# Mapping a Minibinder Interface on an ArsR Family Regulator

The target is an ArsR family transcriptional regulator from Clostridia, possibly a single domain of it.

Target sequence: MDKKELIAKYKERPITGGVFRITNTKNGKYLLGSGIDMKGSKNLFDFSVSTNSCFHLKLKKDWDLYGAKAFEFDVLDEIEKEPDQETKSFAEDLKILEQMWRERLGGDEY

Starting minibinder, 66 residues: HISKKELIRSTKEFVEVLEEEGKPHNKRMALKFIRMFENAPDEVVEKYFSLDDVLTQIANADPNDQ

Here is the predicted structure of the unmutated complex.
């Protein structure tokens, strides 16, 4: 398999992007994010908790104060990427979706 | 199941492919994964990452992600 075909093989795999929320259960504050691969985003969050490596710079102060176990990850919305959509365009769609959720939720955002 | 050593080795091989194909943003993402793996215990890396999923994320890295 040539190198161009190898990259295309992985780029063509089905992915589901979405909007996630990380909630500090001690104070109710939350961080919104979007990711082109929600399975990857969840795995990265769980990895961060397991290694006690702060998931996001905005959380750093409270991560140090309350610990990694204070934080919970949940998926607010998901979109399957179309096979012929460029990653840049998909990421832009997800940023729009993230902002719509931000407006719905309100409250104490990091 | 893939060992951390094999995951790192295979991801490094993919970096070379990305270099030859002129994909510097994707290469940067691959290097971030390698650093993350090198700095974590084998069992944690092996629990949360598979080669196919990692390479899928690398190949789909957003060129405008800041």
């Amino acid at each position: 398999m040539d190198k161009k075909e190898l990259i295309a093989k992985y780029k063509e795999r089905p992915i589901t992007g979405g909007v996630f929320r990380i909630t500090n259960t001690k104070n109710g504050k939350y961080l919104l994010g979007s990711g082109i691969d929600m399975k990857g985003s969840k795995n990265l969050f769980d990895f961060s908790v397991s290694t006690n490596s702060c998931f996001h710079l905005k959380l750093k102060k409270d991560w140090d104060l309350y610990g990694a176990k204070a934080f919970e990850f949940d998926v607010l919305d998901e979109i399957e990427k179309e096979p012929d959509q460029e990653t840049k365009s998909f990421a832009e769609d997800l940023k729009i979706l993230e902002q719509m959720w931000r407006e719905r939720l309100g409250g104490d955002e990091y | 199941h893939i060992s951390k050593k094999e995951l790192i080795r295979s991801t490094k091989e993919f970096v070379e492919v990305l270099e030859e194909e002129g994909k510097p943003h994707n290469k940067r993402m691959a290097l971030k994964f390698i650093r993350m793996f090198e700095n974590a215990p084998d069992e944690v890396v092996e629990k949360y990452f598979s080669l196919d999923d990692v390479l899928t994320q690398i190949a789909n890295a957003d060129p405008n992600d800041q």

Every structure and binding effect described here was computed, and none was measured in a laboratory.

## Tyr48 and Asp52

The first variant combined three mutations, V45I, Y48N and D52Q, and was a far poorer predicted binder than the starting design, which stayed the current lead. In that design, the binder's Val45 and Tyr48 sat on helix 3 and Asp52 on helix 4. Val45 only grazed the target's Phe47. Tyr48 did more: its side chain packed against Asp46 and Phe47 and hydrogen-bonded to Ser50, while its backbone hydrogen-bonded to Asn43. Asp52 packed on Tyr10 and hydrogen-bonded to it, and its backbone bonded to Arg13. With all three changed, the model found no reliable way to dock the binder. Asn is smaller than Tyr and has no ring, so lost packing may have contributed, but the three mutations cannot be separated.

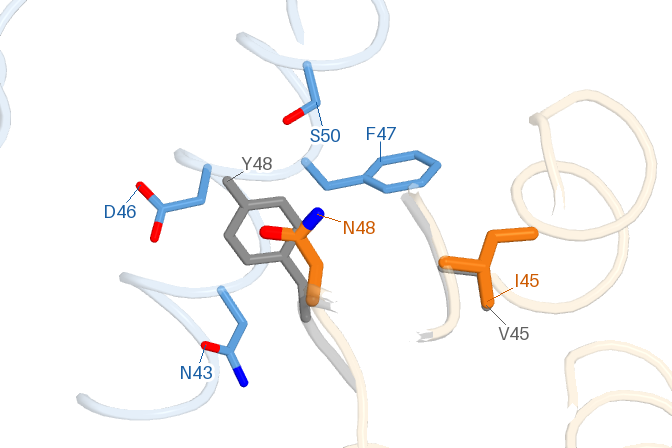
Close-up of Y48N and V45I near the target's Asn43, Asp46, Phe47 and Ser50, with the old side chains in gray, the new ones in orange and the target's residues in blue. In every panel, a dashed line is a polar contact in that particular model; the discussion ignores those that don't recur across predictions.

The next variant changed Asp52 alone. D52M was predicted to be severely damaging, and the lead did not change. Once more no dependable pose emerged, so there were no new contacts to compare. Met has neither the charge nor the hydrogen-bonding ability of Asp, which probably matters beside the target's Tyr10 and Arg13.

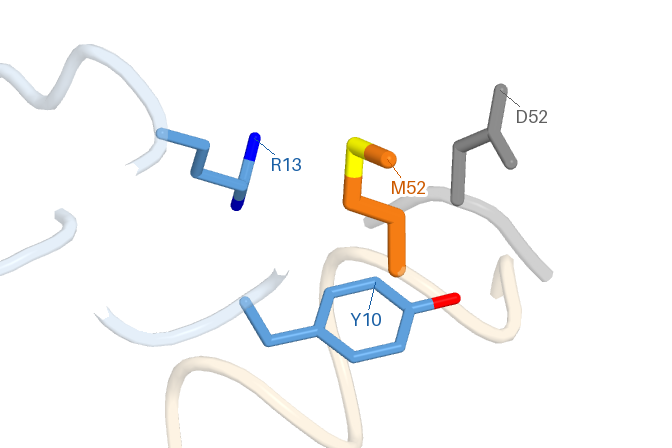
Close-up of D52M with the target's Tyr10 and Arg13.

## The Ala40 loop and the length of helix 4

A40M and A59E were tried together, and the pair was much less likely to bind, by the model; the current lead was kept. Ala40, in the loop before helix 3, had packed on the target's Phe47. Ala59, on helix 4, had rested against Tyr10 and Lys11. Both replacements are much larger than Ala, so crowding is a reasonable suspicion. Glu59 could in principle have attracted the positively charged Lys11, but no trustworthy pose showed it doing so, and the result does not say which mutation did the harm.

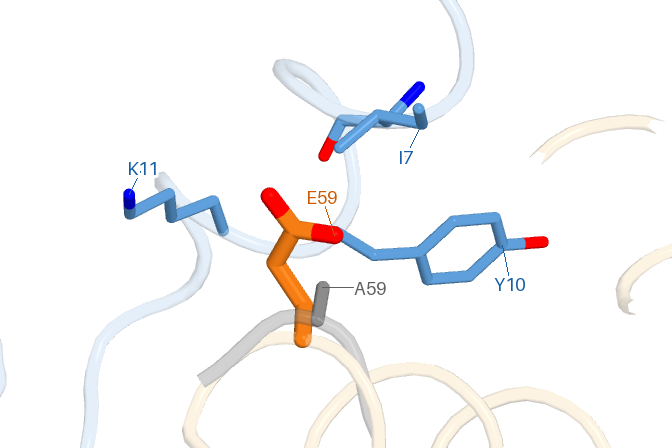
Close-up of A59E, with the variant laid onto the earlier design's pose, near the target's Ile7, Tyr10 and Lys11.

Q57M, a single mutation on helix 4, gave a better predicted binder and became the current lead. Gln57 had packed only on the target's Asp37. Met57 kept that contact and added Gly40. Met is less polar than Gln, and the extra packing likely accounts for some of the gain.

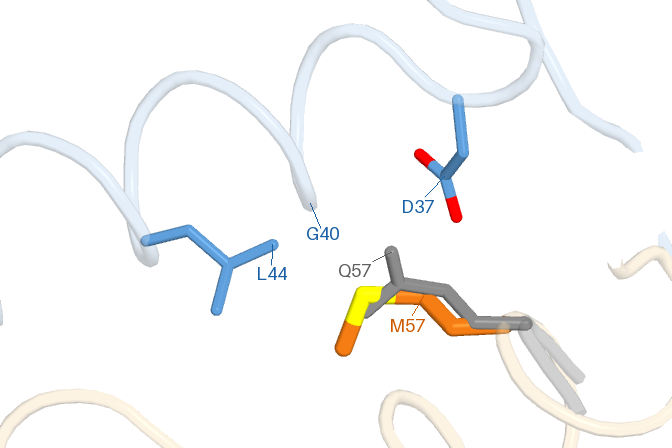
Close-up of Q57M with the target's Asp37, Gly40 and Leu44.

L55Y, one turn or so earlier on the same helix, was predicted to be tolerated: the variant came out level with the current lead and was not carried forward. Leu55 had packed on the target's Tyr10, and Tyr55 did the same. Elsewhere, the binder's Pro63 picked up packing on Lys88 while Phe14 lost its contact with Tyr10. An even trade of this kind fits a neutral result.

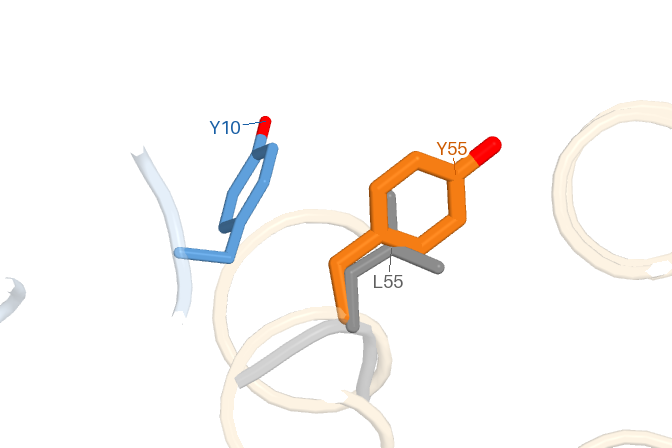
Close-up of L55Y with the target's Tyr10.

D52W returned to the position next to Tyr10 and Arg13, and predicted binding was weaker, though the drop was less severe than with D52M. The lead stayed in place. Trp52 packed on both target residues, but both of Asp52's hydrogen bonds were gone. Nearby, Val17 lost Leu6, Asp53 lost its packing on Lys39, and Asn60 lost Lys11. The large ring system apparently could not make up for the lost polar contacts.

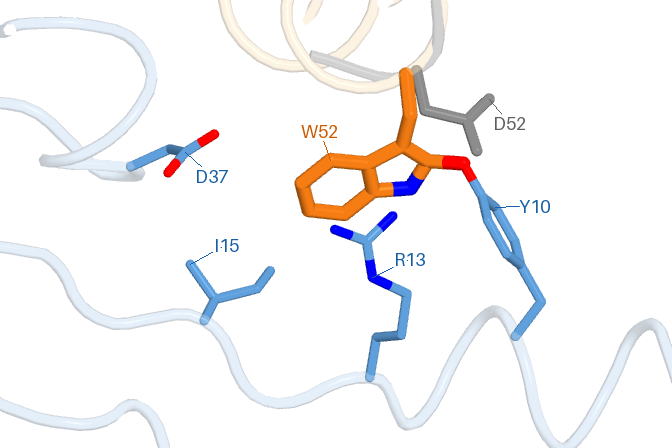
Close-up of D52W, with the old binder laid onto the new pose, near the target's Tyr10, Arg13, Ile15 and Asp37.

## Helix 1 against Lys3, Leu6 and Ile7

E20I on helix 1 and N60A on helix 4 were introduced together, and the modelled interaction got far weaker, leaving the lead as it was. Glu20 had formed a salt bridge with the target's Lys3; Ile20 had no lasting contact at all. Asn60 had packed on Lys11 and Ile15, whereas Ala60 touched Ile36 instead. The binder's Glu16 took up a salt bridge with Lys3, and Lys32 gained contacts with Phe55, yet Val17, Leu18 and Glu21 each lost some packing. Replacing a negative charge beside Lys3 with an oily side chain looks unfavorable, but N60A may share the blame.

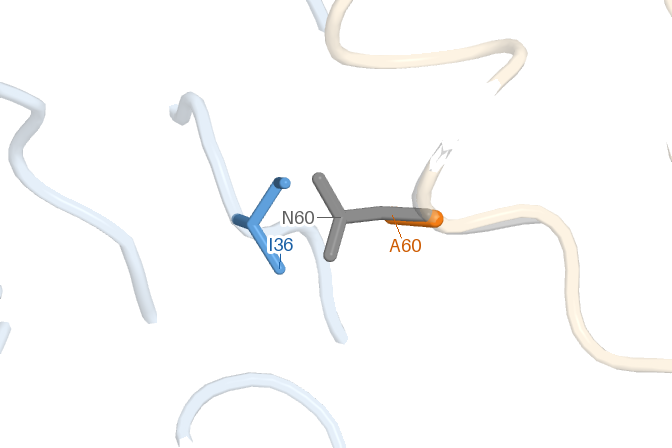
Close-up of N60A, with the old binder laid onto the new pose, near the target's Ile36.

The following variant carried V17A, L18Y and D62N. It was a better predicted binder and replaced the current lead. Val17 had packed on Lys3, Leu6 and Ile7; the smaller Ala17 kept Lys3 and Ile7. Tyr18 held Ile7, as Leu18 had. In the loop after helix 4, Asp62 had packed on Ile36 and Ala91, and Asn62 made only light contact there and with Thr87. Glu21 and Asn60 also lost packing. On paper, then, more contacts were lost than gained, so they do not explain the improvement, and no single mutation can claim it.

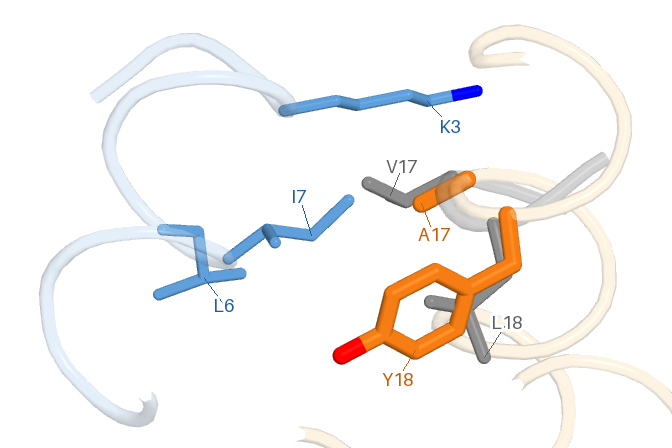
Close-up of V17A and L18Y with the target's Lys3, Leu6 and Ile7.

## Helix 3 and helix 4 together

V44A on helix 3 and L55M on helix 4 were combined next. Predicted binding was stronger, and this variant became the current lead. Ala44 still packed on the target's Phe47, as Val44 had, and Met55 still packed on Tyr10, as Leu55 had. With the same partners before and after, the contacts give no reason for the gain, nor can it be divided between the two mutations.

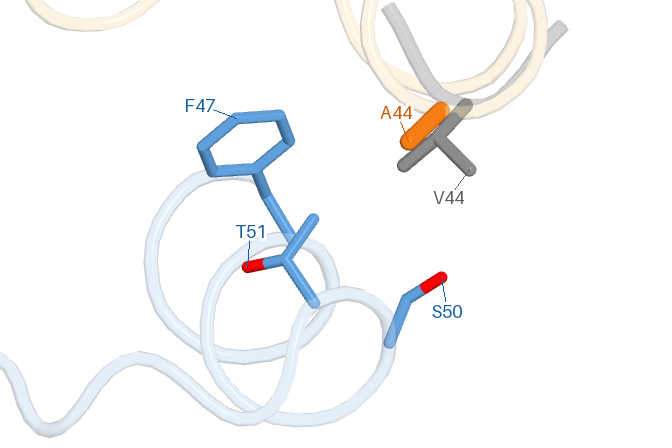
Close-up of V44A with the target's Phe47, Ser50 and Thr51.

F49M, D52Y and A61L came as a trio, and the result was a far poorer predicted binder; the lead was retained. Met49 held the same partners as Phe49, the target's Leu44 and Phe47. Tyr52 packed on Tyr10 and Arg13 and hydrogen-bonded to Arg13, but the bond to Tyr10 disappeared. Leu61 lost the faint contact Ala61 had made with Thr87. The whole pose shifted: Asp53 gained a hydrogen bond to Asn43 and Met57 reached Leu44, while Phe14 lost Tyr10, Met36 lost Leu44 and Tyr48 lost its backbone bond to Asn43. Losing Asp52 again looks costly, although the other two mutations may have added to the damage.

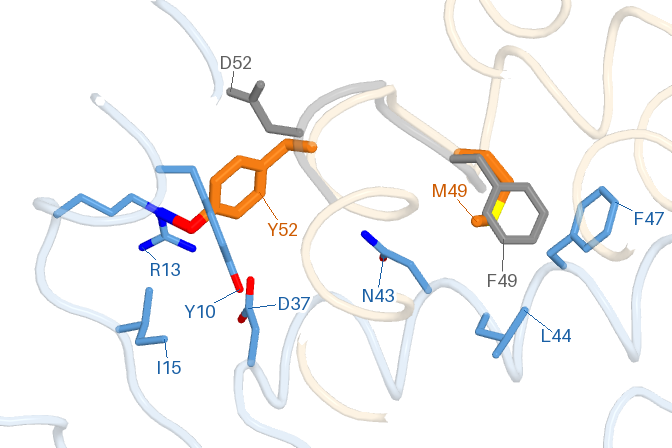
Close-up of D52Y and F49M, with the old binder laid onto the new pose, near the target's Tyr10, Arg13, Ile15, Asp37, Asn43, Leu44 and Phe47.

## Phe14 and Asp53

F14L on helix 1 was paired with D53E on helix 4, and the model predicted a large loss of binding, so the current lead stood. Phe14 had packed on the target's Lys3, Leu6, Ile7 and Tyr10; Leu14 held none of them steadily. Asp53 had formed salt bridges with Arg13 and Lys39. Glu53 still packed on Lys39 and gained a hydrogen bond to the backbone of Gly40, but both salt bridges were lost and its negative charge now lay close to that of Asp37. Glu13 also lost its salt bridge with Lys3. Lost packing and poorly placed charge are both plausible causes, and this pairing cannot weigh one against the other.

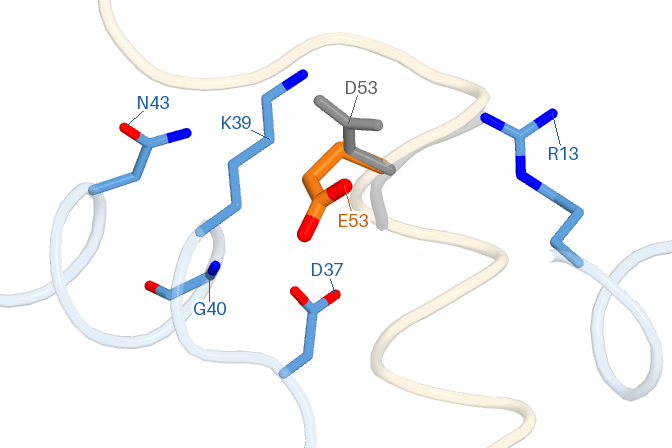
Close-up of D53E with the target's Arg13, Asp37, Lys39, Gly40 and Asn43.

## Around the target's Phe47

A44G, tested alone, was predicted to be highly damaging, and the lead was unchanged. Ala44 had packed on the target's Phe47, and Gly44 made no steady contact. Gly has no side chain to offer an aromatic ring, and it also tends to loosen a helix, so either effect could be at work.

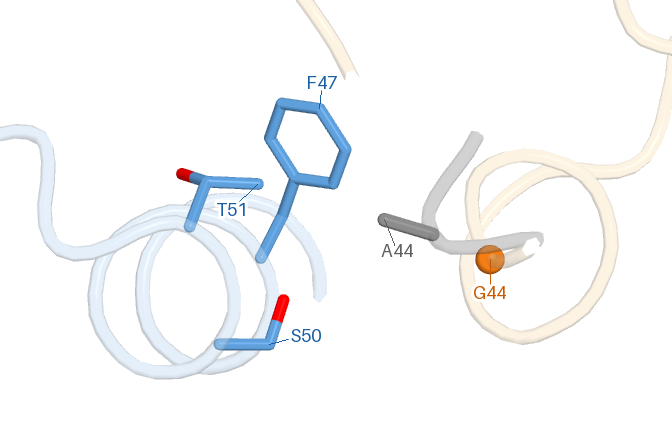
Close-up of A44G with the target's Phe47, Ser50 and Thr51.

P41V, in the loop before helix 3, made the design far less likely to bind, by the model, and was not kept. Pro41 had made only slight contact with the target's Thr51, and no reliable pose was found for the variant. So small a contact hardly explains so large a loss. Pro is unusually rigid, and it may have helped hold the loop in shape.

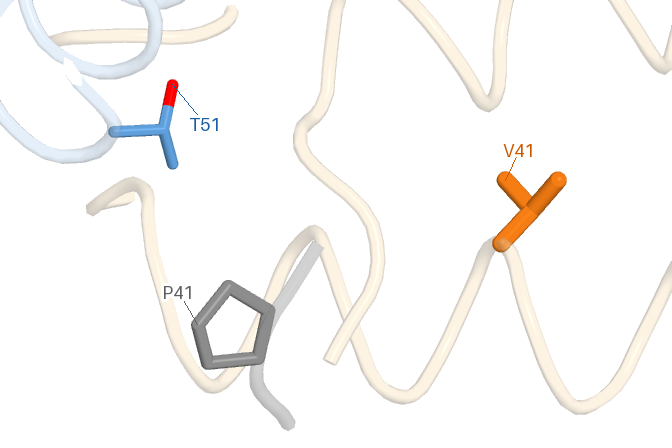
Close-up of P41V, with the variant laid onto the earlier design's pose, near the target's Thr51.

A40N, a second change at the Ala40 position and this time a single one, was a much poorer predicted binder than the current lead, which remained. Asn40 still packed on Phe47, just as Ala40 had. Farther off, Glu13 lost its salt bridge and packing with Lys3, and Phe14 lost Lys3 as well. Asn is bulkier than Ala, so a tight fit at this spot is possible, though the local contact itself did not show it.

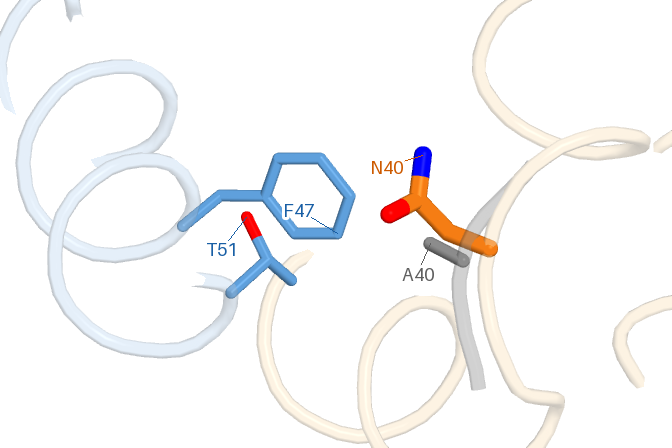
Close-up of A40N with the target's Phe47 and Thr51.

V45Q, Y48F and M55Y were then made together. The modelled interaction became far weaker, and the lead held. Val45 now packed properly on Phe47, Tyr48 packed on Asp46, Phe47 and Ser50 with its backbone bonded to Asn43, and Met55 packed on Tyr10. None of this could be traced in the variant, which had no dependable pose. Gln45 would put a polar group against an aromatic ring, and Phe48 lacks Tyr's hydroxyl; either might have hurt, but the trio does not reveal which did.

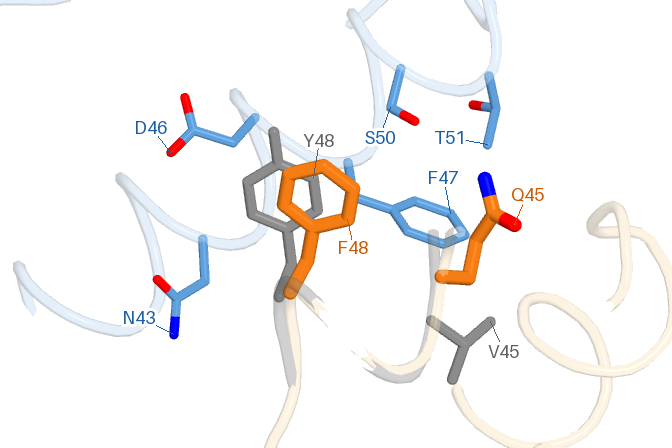
Close-up of Y48F and V45Q with the target's Asn43, Asp46, Phe47, Ser50 and Thr51.

## Position 17 on helix 1

A17V, which restored the original residue, was joined by K23E in the loop after helix 1. The variant was predicted to be about equal to the current lead and was not carried forward. Ala17 had packed on the target's Lys3, and Val17 added Ile7. Glu21 gained a salt bridge with Lys4, but Phe14 lost Tyr10. Position 23 had no steady contact before or after. Gains and losses seem roughly to have cancelled.

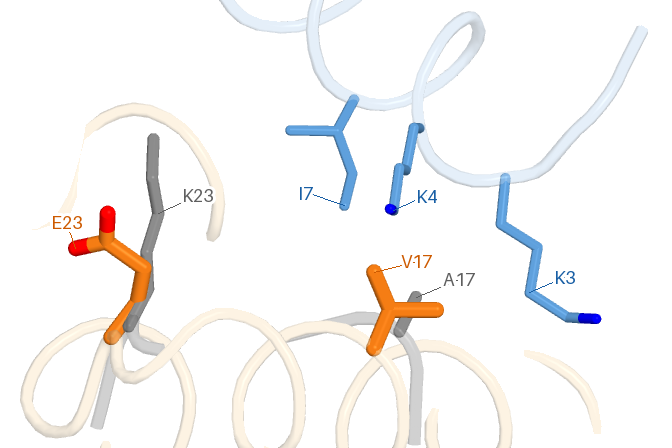
Close-up of A17V and K23E with the target's Lys3, Lys4 and Ile7.

A17V appeared again, this time with M29L on helix 2, and predicted binding was once more essentially unchanged, so the lead was kept. The contacts changed in the same way: Ile7 and the Glu21 salt bridge with Lys4 were gained, and Phe14's hold on Tyr10 was lost. Position 29 did not touch the target with either residue.

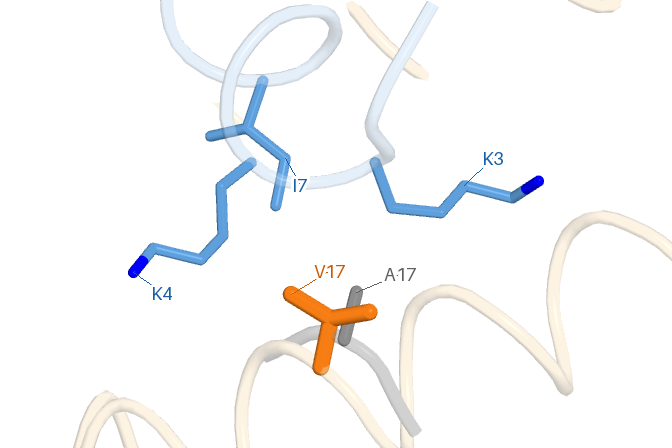
Close-up of A17V with the target's Lys3, Lys4 and Ile7.

## The final design

The best design overall was the variant that brought in V44A and L55M on top of Q57M, V17A, L18Y and D62N. It was a far better predicted binder than the starting design.

Final minibinder: HISKKELIRSTKEFVEAYEEEGKPHNKRMALKFIRMFENAPDEAVEKYFSLDDVMTMIANANPNDQ

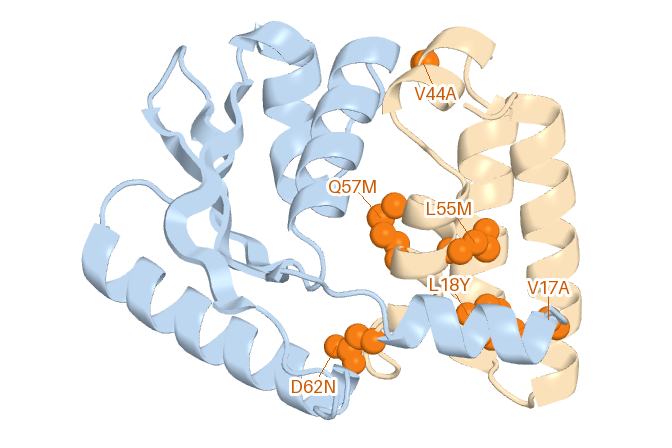
The whole final complex, with the target in pale blue, the binder in pale orange and the side chains that differ from the start shown as orange spheres.

## What this target wants from a binder

The predictions favor a binder that meets the target's Phe47 with small and oily side chains. Position 44 suits Ala, and Gly there was predicted to be very harmful. Position 40 also favors Ala: Asn failed alone, and Met failed in company. Pro41 is best left in place, even though its contact is slight. Tyr48 and Val45 are sensible to keep, but they were only changed in groups, so their separate worth is unproven.

Around Tyr10 and Arg13, the clearest preference is for Asp at position 52. Met and Trp each weakened predicted binding on their own, and Gln and Tyr did so in combinations, so bulk or grease is a poor substitute for this small acid. Asp53 appears well matched to Arg13 and Lys39, with the caution that Glu was tested only alongside F14L. Position 55 needs a side chain that packs on Tyr10, and is fairly forgiving: Leu and Tyr were equivalent in one background. At position 57, Met is favored over Gln, the one improvement that can be credited to a single mutation.

Along helix 1, Phe14 covers Lys3, Leu6, Ile7 and Tyr10, and an aromatic residue there seems worth keeping. Acidic residues suit the lysines at this end of the target, with Glu13 pairing with Lys3 in the final design. Position 17 accepts either Ala or Val. Tyr18 and Asn62 belong to the best design, but their individual value remains open.